# Designing a minibinder for a Klebsiella/Raoultella LysR family transcriptional regulator

Target sequence: MDIKQLKYLIALDQTRHFGQAAAACHITQPTLSMRIRNLEEELNLTLIQRGQRFEGFTPEGERILAWARAVLAAHDGPGGRGGHLSRADGRPAAGRYGAAGEPQSDAVD

Starting binder: MKELKKIVKKAPPKYKPALEIFLEFVEEVLEGKISPEVLDRMIDTMMEAFPELHPLLIPIRKALKKLIAKKKQ

Folding the sequences together gives this model.
Amino acid sequence: MDIKQLKYLIALDQTRHFGQAAAACHITQPTLSMRIRNLEEELNLTLIQRGQRFEGFTPEGERILAWARAVLAAHDGPGGRGGHLSRADGRPAAGRYGAAGEPQSDAVD
Amino acid sequence: MKELKKIVKKAPPKYKPALEIFLEFVEEVLEGKISPEVLDRMIDTMMEAFPELHPLLIPIRKALKKLIAKKKQ
């Protein structure tokens, strides 16, 4: 299981649409669906509720999402870039996200 | 299980949210509610993402393997 697969799950959670999640990840919808299915097989878990369209996450899927967000938050840090976590009406972080370089706490380590 | 919780409590705050969710998965595996494959995959990912956590994650993986093996016996 790799970081890219975690990002696919997060995009699906944010958009609630296979097509929109695929677009956000710059891949096709069939590719996104296949990557998520491969992840489910790798984990031996069902993460999404199957239907003709996205019908939500399973309880295990929701907890994997929470874990994935925590991993990416610690891994990407303020210098990392993949977190479009504020696409909705939430605000992007500060507009100086790249200009600040390192965040105050992690930069000293 | 008690040992795993102690290790997580000592982890830097930055990593605690991910490690605490991992412990929830450990409990469900021990209860037989989910398959153990997820635990190894989560550890693999965290080891790749956080090289500085290897001193913490290696003992966690070893303790986990013993805990699961004892439950199967």
């Amino acid at each position: 299981m790799d970081i890219k697969q975690l990002k696919y799950l997060i995009a699906l959670d944010q958009t609630r649409h296979f097509g929109q999640a695929a677009a956000a990840c710059h891949i096709t919808q069939p590719t996104l669906s296949m990557r998520i299915r491969n992840l489910e097989e790798e984990l031996n878990l069902t993460l999404i509720q199957r239907g003709q369209r996205f019908e939500g996450f399973t309880p295990e899927g929701e907890r994997i999402l929470a874990w994935a967000r925590a991993v990416l938050a610690a891994h990407d840090g303020p210098g990392g870039r993949g977190g479009h976590l504020s696409r909705a009406d939430g605000r992007p972080a500060a507009g100086r996200y790249g200009a600040a370089g390192e965040p105050q706490s992690d930069a000293v380590d | 299980m008690k040992e795993l919780k102690k290790i997580v409590k000592k982890a830097p705050p930055k990593y605690k949210p991910a490690l605490e969710i991992f412990l929830e998965f450990v409990e469900e595996v021990l209860e037989g509610k989910i398959s153990p494959e997820v635990l190894d995959r989560m550890i693999d990912t965290m080891m790749e993402a956080f090289p500085e956590l290897h001193p913490l994650l290696i003992p966690i993986r070893k303790a986990l393997k013993k805990l699961i093996a004892k439950k199967k016996q």

All structures and effects on binding described here are computed predictions, not laboratory measurements.

## Y15L + E28Y + R41K + T45K

Problem: Binder Tyr15 rests on target Ala74, Glu28 forms a salt bridge with target Arg63, and Arg41 meets target Met1, Glu42 and Leu43. Binder Thr45 touches target Trp67 and hydrogen-bonds to the target's Met1 backbone. What happens when all four change?

Solution: Predicted binding is reduced, so the starting design remains the current lead. Leu15 and Tyr28 only graze the target, Lys41 keeps just target Glu42, and Lys45 hydrogen-bonds to target Gln5 instead of Met1. Losing that backbone bond may contribute, though no mutation is isolated.

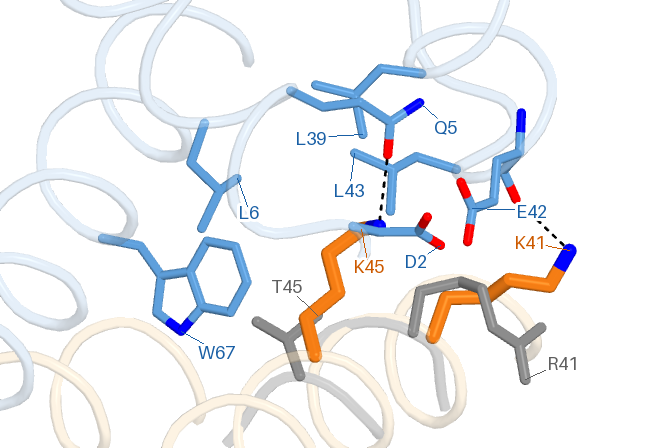
T45K and R41K near target Gln5, Glu42 and Trp67, with old side chains gray, new ones orange and target residues blue. In every panel, a dashed line is a polar contact in that particular model; the text goes by what most predictions agree on, which may be fewer bonds.

## K14R + E24Q + F50M

Problem: Binder Lys14 touches target Ala74, Glu24 has no steady partner, and Phe50 covers target Val71, Ala74 and His75. How does this mutant fare?

Solution: It is predicted to be neutral and is set aside. Met50 retains only target Ala74, while Arg14 and Gln24 make glancing contact. A new backbone hydrogen bond from binder Ala49 to target His75 may offset the lost packing.

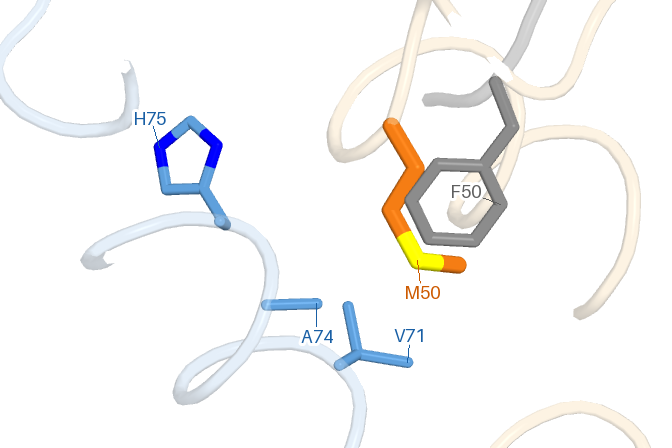
F50M beside target Val71, Ala74 and His75.

## K2H + K14R + I21L + F25E

Problem: Binder Lys2 makes no lasting contact, Lys14 meets target Ala74, Ile21 lies against target Ala66 and Trp67, and Phe25 against target Arg63 and Ile64. What do these mutations do?

Solution: Predicted binding is improved, and all four enter the current lead. Glu25 forms a salt bridge with target Arg63, Arg14 hydrogen-bonds to the target's Ala74 backbone, and Leu21 keeps the same partners. The new polar contacts are plausible causes, but their effects cannot be separated.

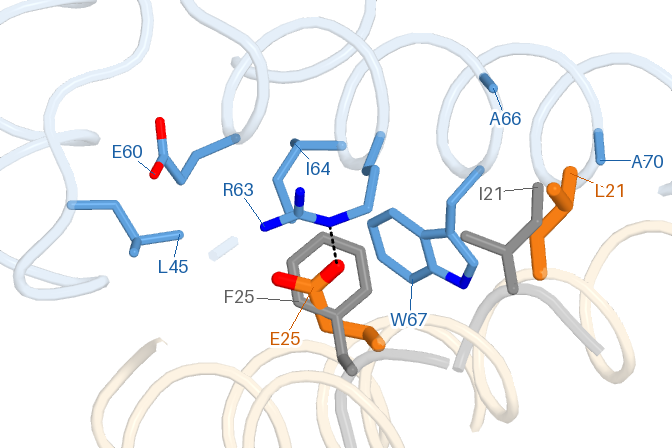
I21L and F25E near target Arg63, Ile64, Ala66 and Trp67.

## L21P + E25D

Problem: On the binder's second helix, Leu21 touches target Ala66 and Trp67, and Glu25 pairs with target Arg63. What follows from proline and a shorter acid?

Solution: The pair is predicted to be deleterious and is dropped. Both positions keep their partners, so the contacts do not explain it. Proline, lacking a backbone amide hydrogen, may destabilize the helix.

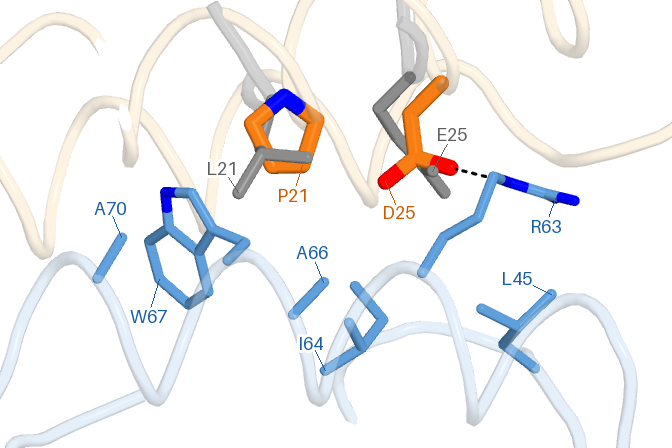
L21P and E25D facing target Arg63, Ala66 and Trp67.

## P17E + S35P + E37I

Problem: Binder Pro17 brushes target Ala70, while loop residue Ser35 and third-helix Glu37 skim target Asn44. What does replacing them bring?

Solution: This mutant is predicted to be beneficial and becomes the current lead. Glu17 settles against target Ala70, Pro35 against target Asn44, and Ile37 against target Leu43. Binder Arg41 also gains a salt bridge with target Glu42. Closer packing probably helps, as may removing an acid near that target glutamate.

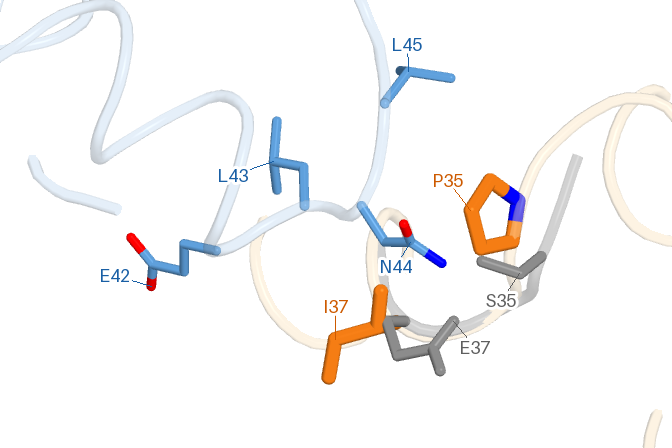
S35P and E37I beside target Glu42, Leu43 and Asn44.

## E28P + I34S + R41K

Problem: Binder Glu28 pairs with target Arg63, Ile34 leans on target Leu45, and Arg41 pairs with target Glu42. How does the interface respond to changing them?

Solution: Predicted binding is unchanged, and the current lead stays. Pro28 loses the salt bridge and Ser34 makes only faint contact, while Lys41 preserves arginine's interactions. New packing between binder Pro35 and target Leu45 may compensate.

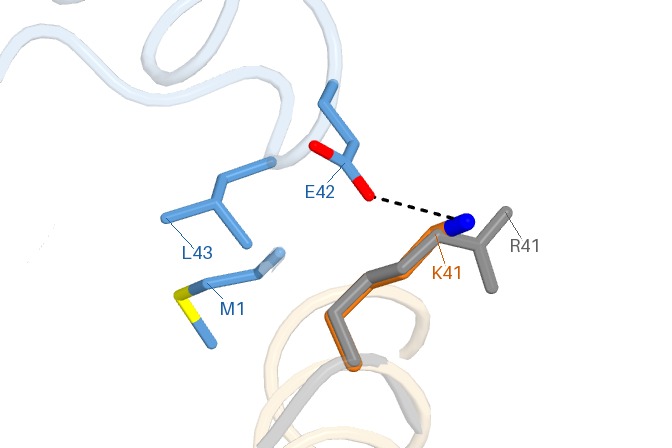
R41K with target Met1, Glu42 and Leu43.

## I37R + V38F + R41Q

Problem: Binder Ile37, Val38 and Arg41 all touch target Leu43, with Val38 also reaching target Leu45 and Arg41 bridging to target Glu42. What if this cluster changes?

Solution: Predicted binding is sharply reduced, and the mutant is discarded. Arg37 and Gln41 form hydrogen bonds with target Glu42, and Phe38 extends to target Ile64. These additions apparently cannot replace the salt bridge and Ile37's hydrophobic contact, and phenylalanine may also crowd the site.

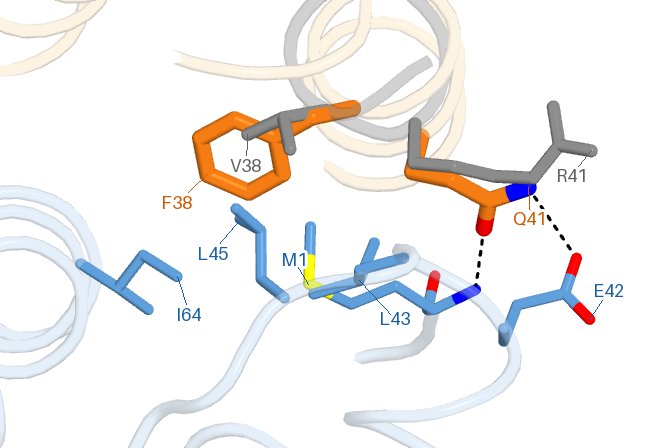
R41Q and V38F among target Met1, Glu42, Leu43, Leu45 and Ile64.

## K5R + E28P

Problem: Binder Lys5 has no stable target contact, whereas Glu28 forms a salt bridge with target Arg63. What is the effect of mutating both?

Solution: The change is predicted to be neutral and is not kept. Arg5 remains unengaged and Pro28 scarcely reaches target Arg63. This salt bridge seems dispensable, perhaps because binder Glu25 pairs with the same arginine.

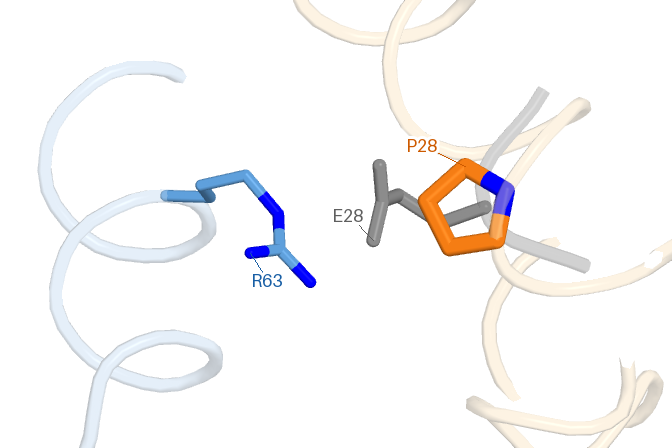
E28P beside target Arg63.

## A18T + R41K

Problem: Binder Ala18 sits against target Ala70 and Val71, and Arg41 spans target Met1, Glu42 and Leu43. How do threonine and lysine compare?

Solution: They leave predicted binding unchanged, and neither is adopted. Thr18 trades its packing for a hydrogen bond to the target's Ala70 backbone, possibly an even exchange. Lys41 again preserves the salt bridge.

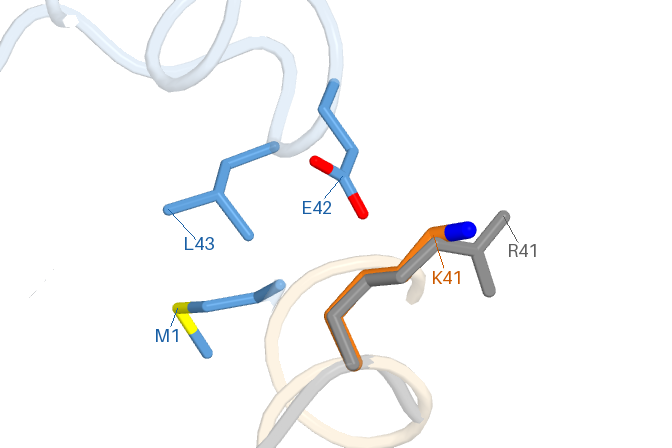
R41K against target Met1, Glu42 and Leu43.

## A18L + M42V + F50H

Problem: Binder Ala18 faces target Ala70 and Val71, Met42 touches target Met1 and Trp67, and Phe50 covers target Val71, Ala74 and His75. What comes of reshaping these contacts?

Solution: The mutant is predicted to be strongly deleterious and is rejected. Leu18 additionally reaches target Trp67 and Ala74, but binder Glu17, Leu21 and Ile34 lose contacts, suggesting that its bulk displaces the binder. Val42 loses target Met1 and His50 puts a polar ring on a largely nonpolar patch, so the cost may be shared.

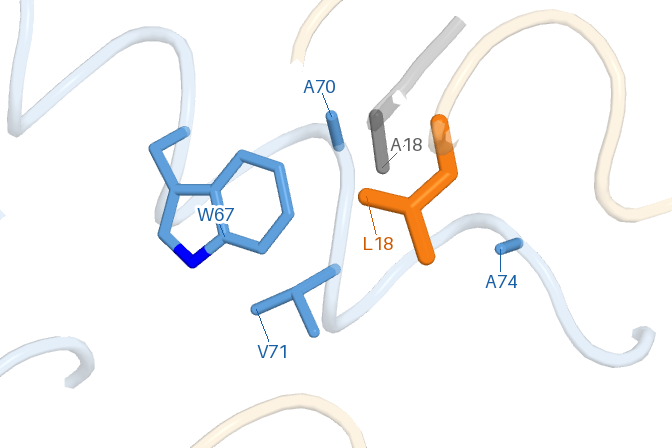
A18L among target Trp67, Ala70, Val71 and Ala74.

## A18R + V38Q + M42E

Problem: Binder Ala18 meets target Ala70 and Val71, Val38 meets target Leu43 and Leu45, and Met42 meets target Met1 and Trp67. What do polar side chains do here?

Solution: Predicted binding is greatly reduced, and the current lead stands. No reliable bound arrangement emerges, so new contacts cannot be read. A likely reason is the cost of burying charged and polar groups against a hydrophobic surface.

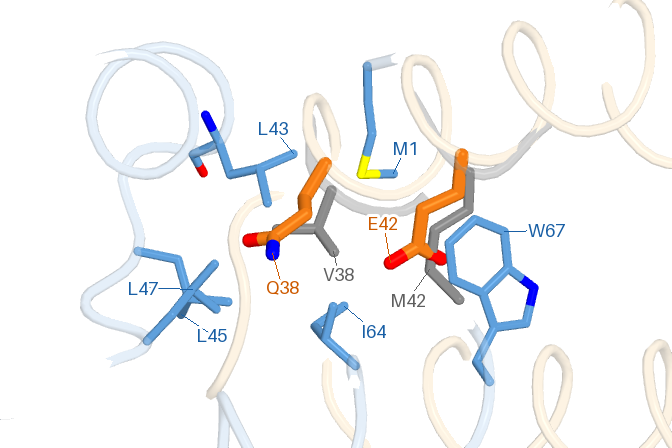
M42E and V38Q, overlaid on the earlier design's pose, near target Met1, Leu43, Leu45 and Trp67.

## R14N + E25D + T45S + E48L

Problem: Binder Arg14 and Thr45 hydrogen-bond to the target backbone at Ala74 and Met1, Glu25 pairs with target Arg63, and Glu48 grazes target Asp2. How does this combination perform?

Solution: It is predicted to be highly deleterious and is left behind. Ser45 keeps its hydrogen bond and Leu48 brushes target Met1. Asn14 loses the backbone bond and Asp25 the salt bridge, so shorter reach may be the trouble, although aspartate did form that bridge in an earlier mutant.

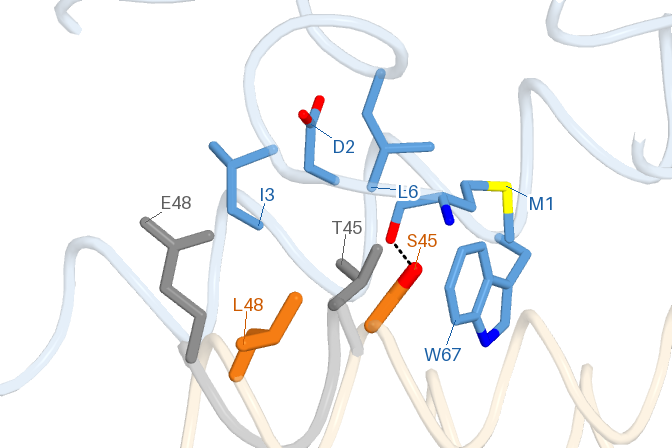
T45S and E48L near target Met1, Asp2, Ile3 and Trp67.

## P35W + T45M

Problem: Binder Pro35 rests on target Asn44, while Thr45 touches target Trp67 and bonds to the target's Met1 backbone. What happens with larger residues?

Solution: Predicted binding is reduced, so neither is retained. Trp35 still meets target Asn44. Met45 spreads across the target's N-terminus but forfeits the hydrogen bond, and binder Ile37, Arg41 and Met42 lose contacts. The added packing probably fails to repay those losses.

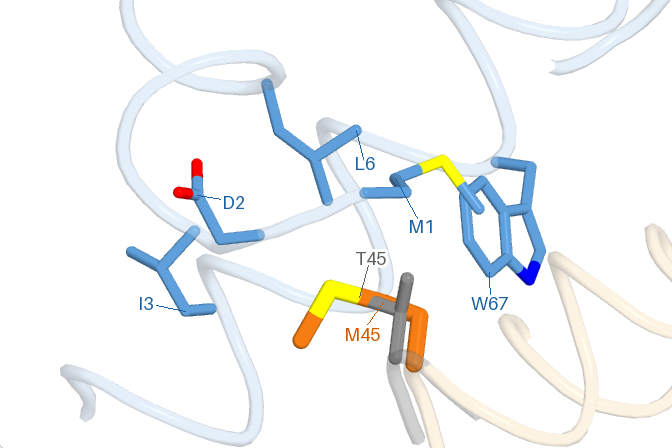
T45M among target Met1, Asp2, Ile3, Leu6 and Trp67.

## E28I + P59D

Problem: Binder Glu28 lies against target Arg63 in a salt bridge, and fourth-helix Pro59 has no steady partner. What do isoleucine and aspartate change?

Solution: Together they are predicted to be beneficial and join the current lead. Ile28 packs against target Arg63, presumably along its nonpolar stem. Binder Thr45, Glu48 and Ala49 gain contacts with target Leu6, Ile3 and His75, respectively, suggesting a better seated binder. Asp59 makes no steady contact but could act through the fold.

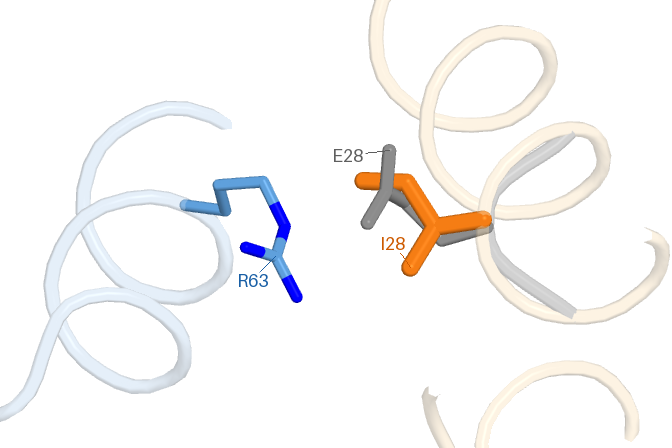
E28I beside target Arg63, with the old binder overlaid on the new pose.

## R41K + E52R

Problem: Binder Arg41 contacts target Met1, Glu42 and Leu43, while Glu52 lacks a regular partner. Does swapping them matter?

Solution: Predicted binding is unchanged, as is the current lead. Lys41 keeps the packing and salt bridge, and Arg52 only skims target Gly79. Either positive side chain appears to serve at binder position 41.

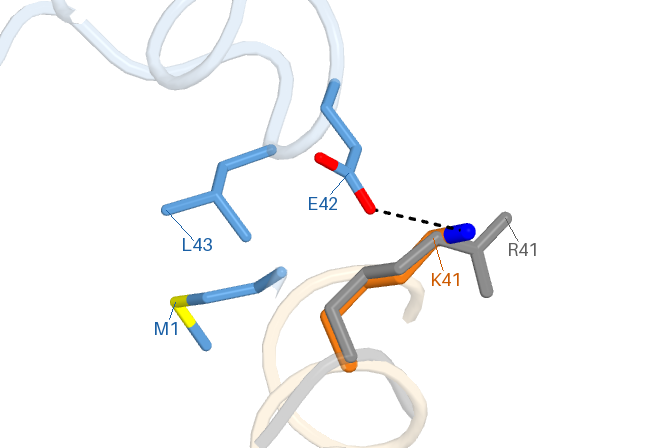
R41K next to target Met1, Glu42 and Leu43.

## E25K + I37L

Problem: Binder Glu25 pairs with target Arg63, and Ile37 touches target Leu43. What results from a charge reversal and a shift in branching?

Solution: The mutant is predicted to be severely deleterious and is dropped. Lys25 touches target Ile64 but has no salt bridge, and Leu37 leaves target Leu43. A positive charge near target Arg63 is a likely penalty, though the lost packing may also count.

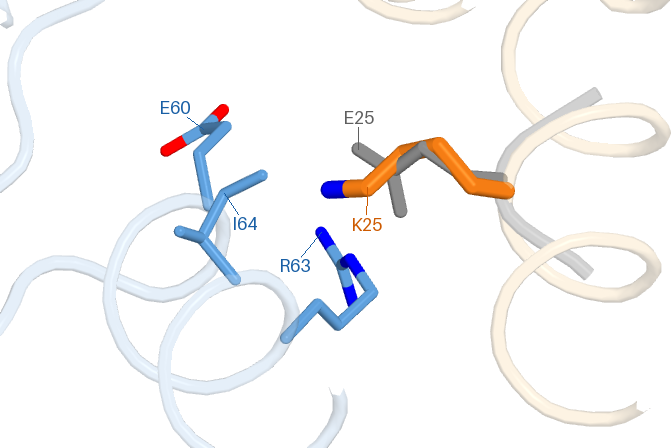
E25K near target Glu60, Arg63 and Ile64.

## R14K + I34R + K62R

Problem: Binder Arg14 bonds to the target's Ala74 backbone and touches its Gly77, Ile34 meets target Leu45, and Lys62 has no lasting contact. How do these basic replacements fare?

Solution: Predicted binding is reduced, and none is carried forward. Lys14 loses the hydrogen bond, while Arg34 keeps target Leu45 and reaches target Glu60 but sits near the like charge of target Arg63. Either could outweigh binder Glu24's new salt bridge to that arginine.

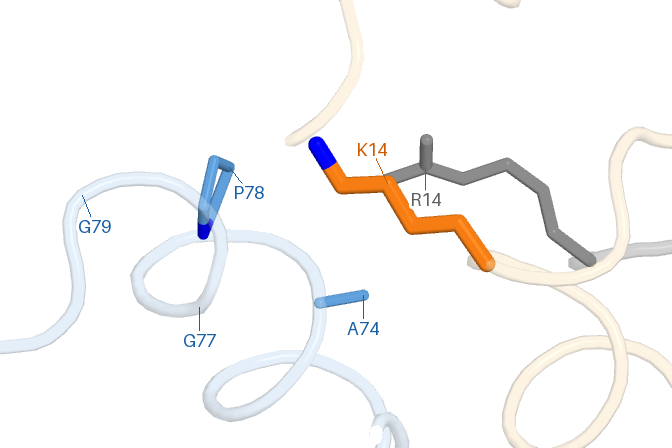
R14K beside target Ala74, Gly77 and Pro78.

## The final design and what the target wants

The best design carries K2H + K14R + P17E + I21L + F25E + E28I + S35P + E37I + P59D. Its predicted binding is greatly improved over the start, and its interface is modelled with confidence.

Final binder: MHELKKIVKKAPPRYKEALELFLEEVEIVLEGKIPPIVLDRMIDTMMEAFPELHPLLIDIRKALKKLIAKKKQ

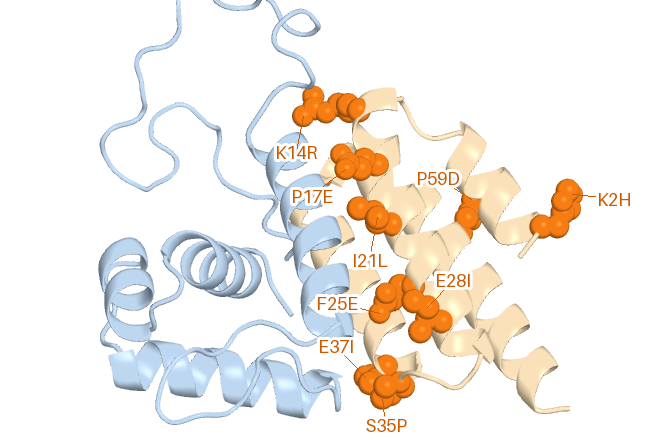
The final complex, with the target pale blue, the binder pale orange and side chains that differ from the start as orange spheres.

The predictions favor a hydrophobic center. Binder Leu21, Met42 and Met46 meet target Trp67, Ile37 and Val38 cover target Leu43, and Phe50 lies over target Val71, Ala74 and His75. Binder position 18 suits a small residue, alanine or threonine, against target Ala70.

Around that center, they favor well-placed polar groups on the binder: Arg14 for the target's Ala74 backbone, Glu25 for target Arg63, arginine or lysine at 41 for target Glu42, and Thr45 for the target's Met1 backbone. With Glu25 present, binder position 28 needs no acid and accepts isoleucine.

The predictions disfavor binders with bulk at 18, polar residues across the hydrophobic center, proline at 21, positive charge at 25 or 34, or long side chains at 45 that give up the backbone bond. Because the mutations come in groups, each of these preferences remains an inference.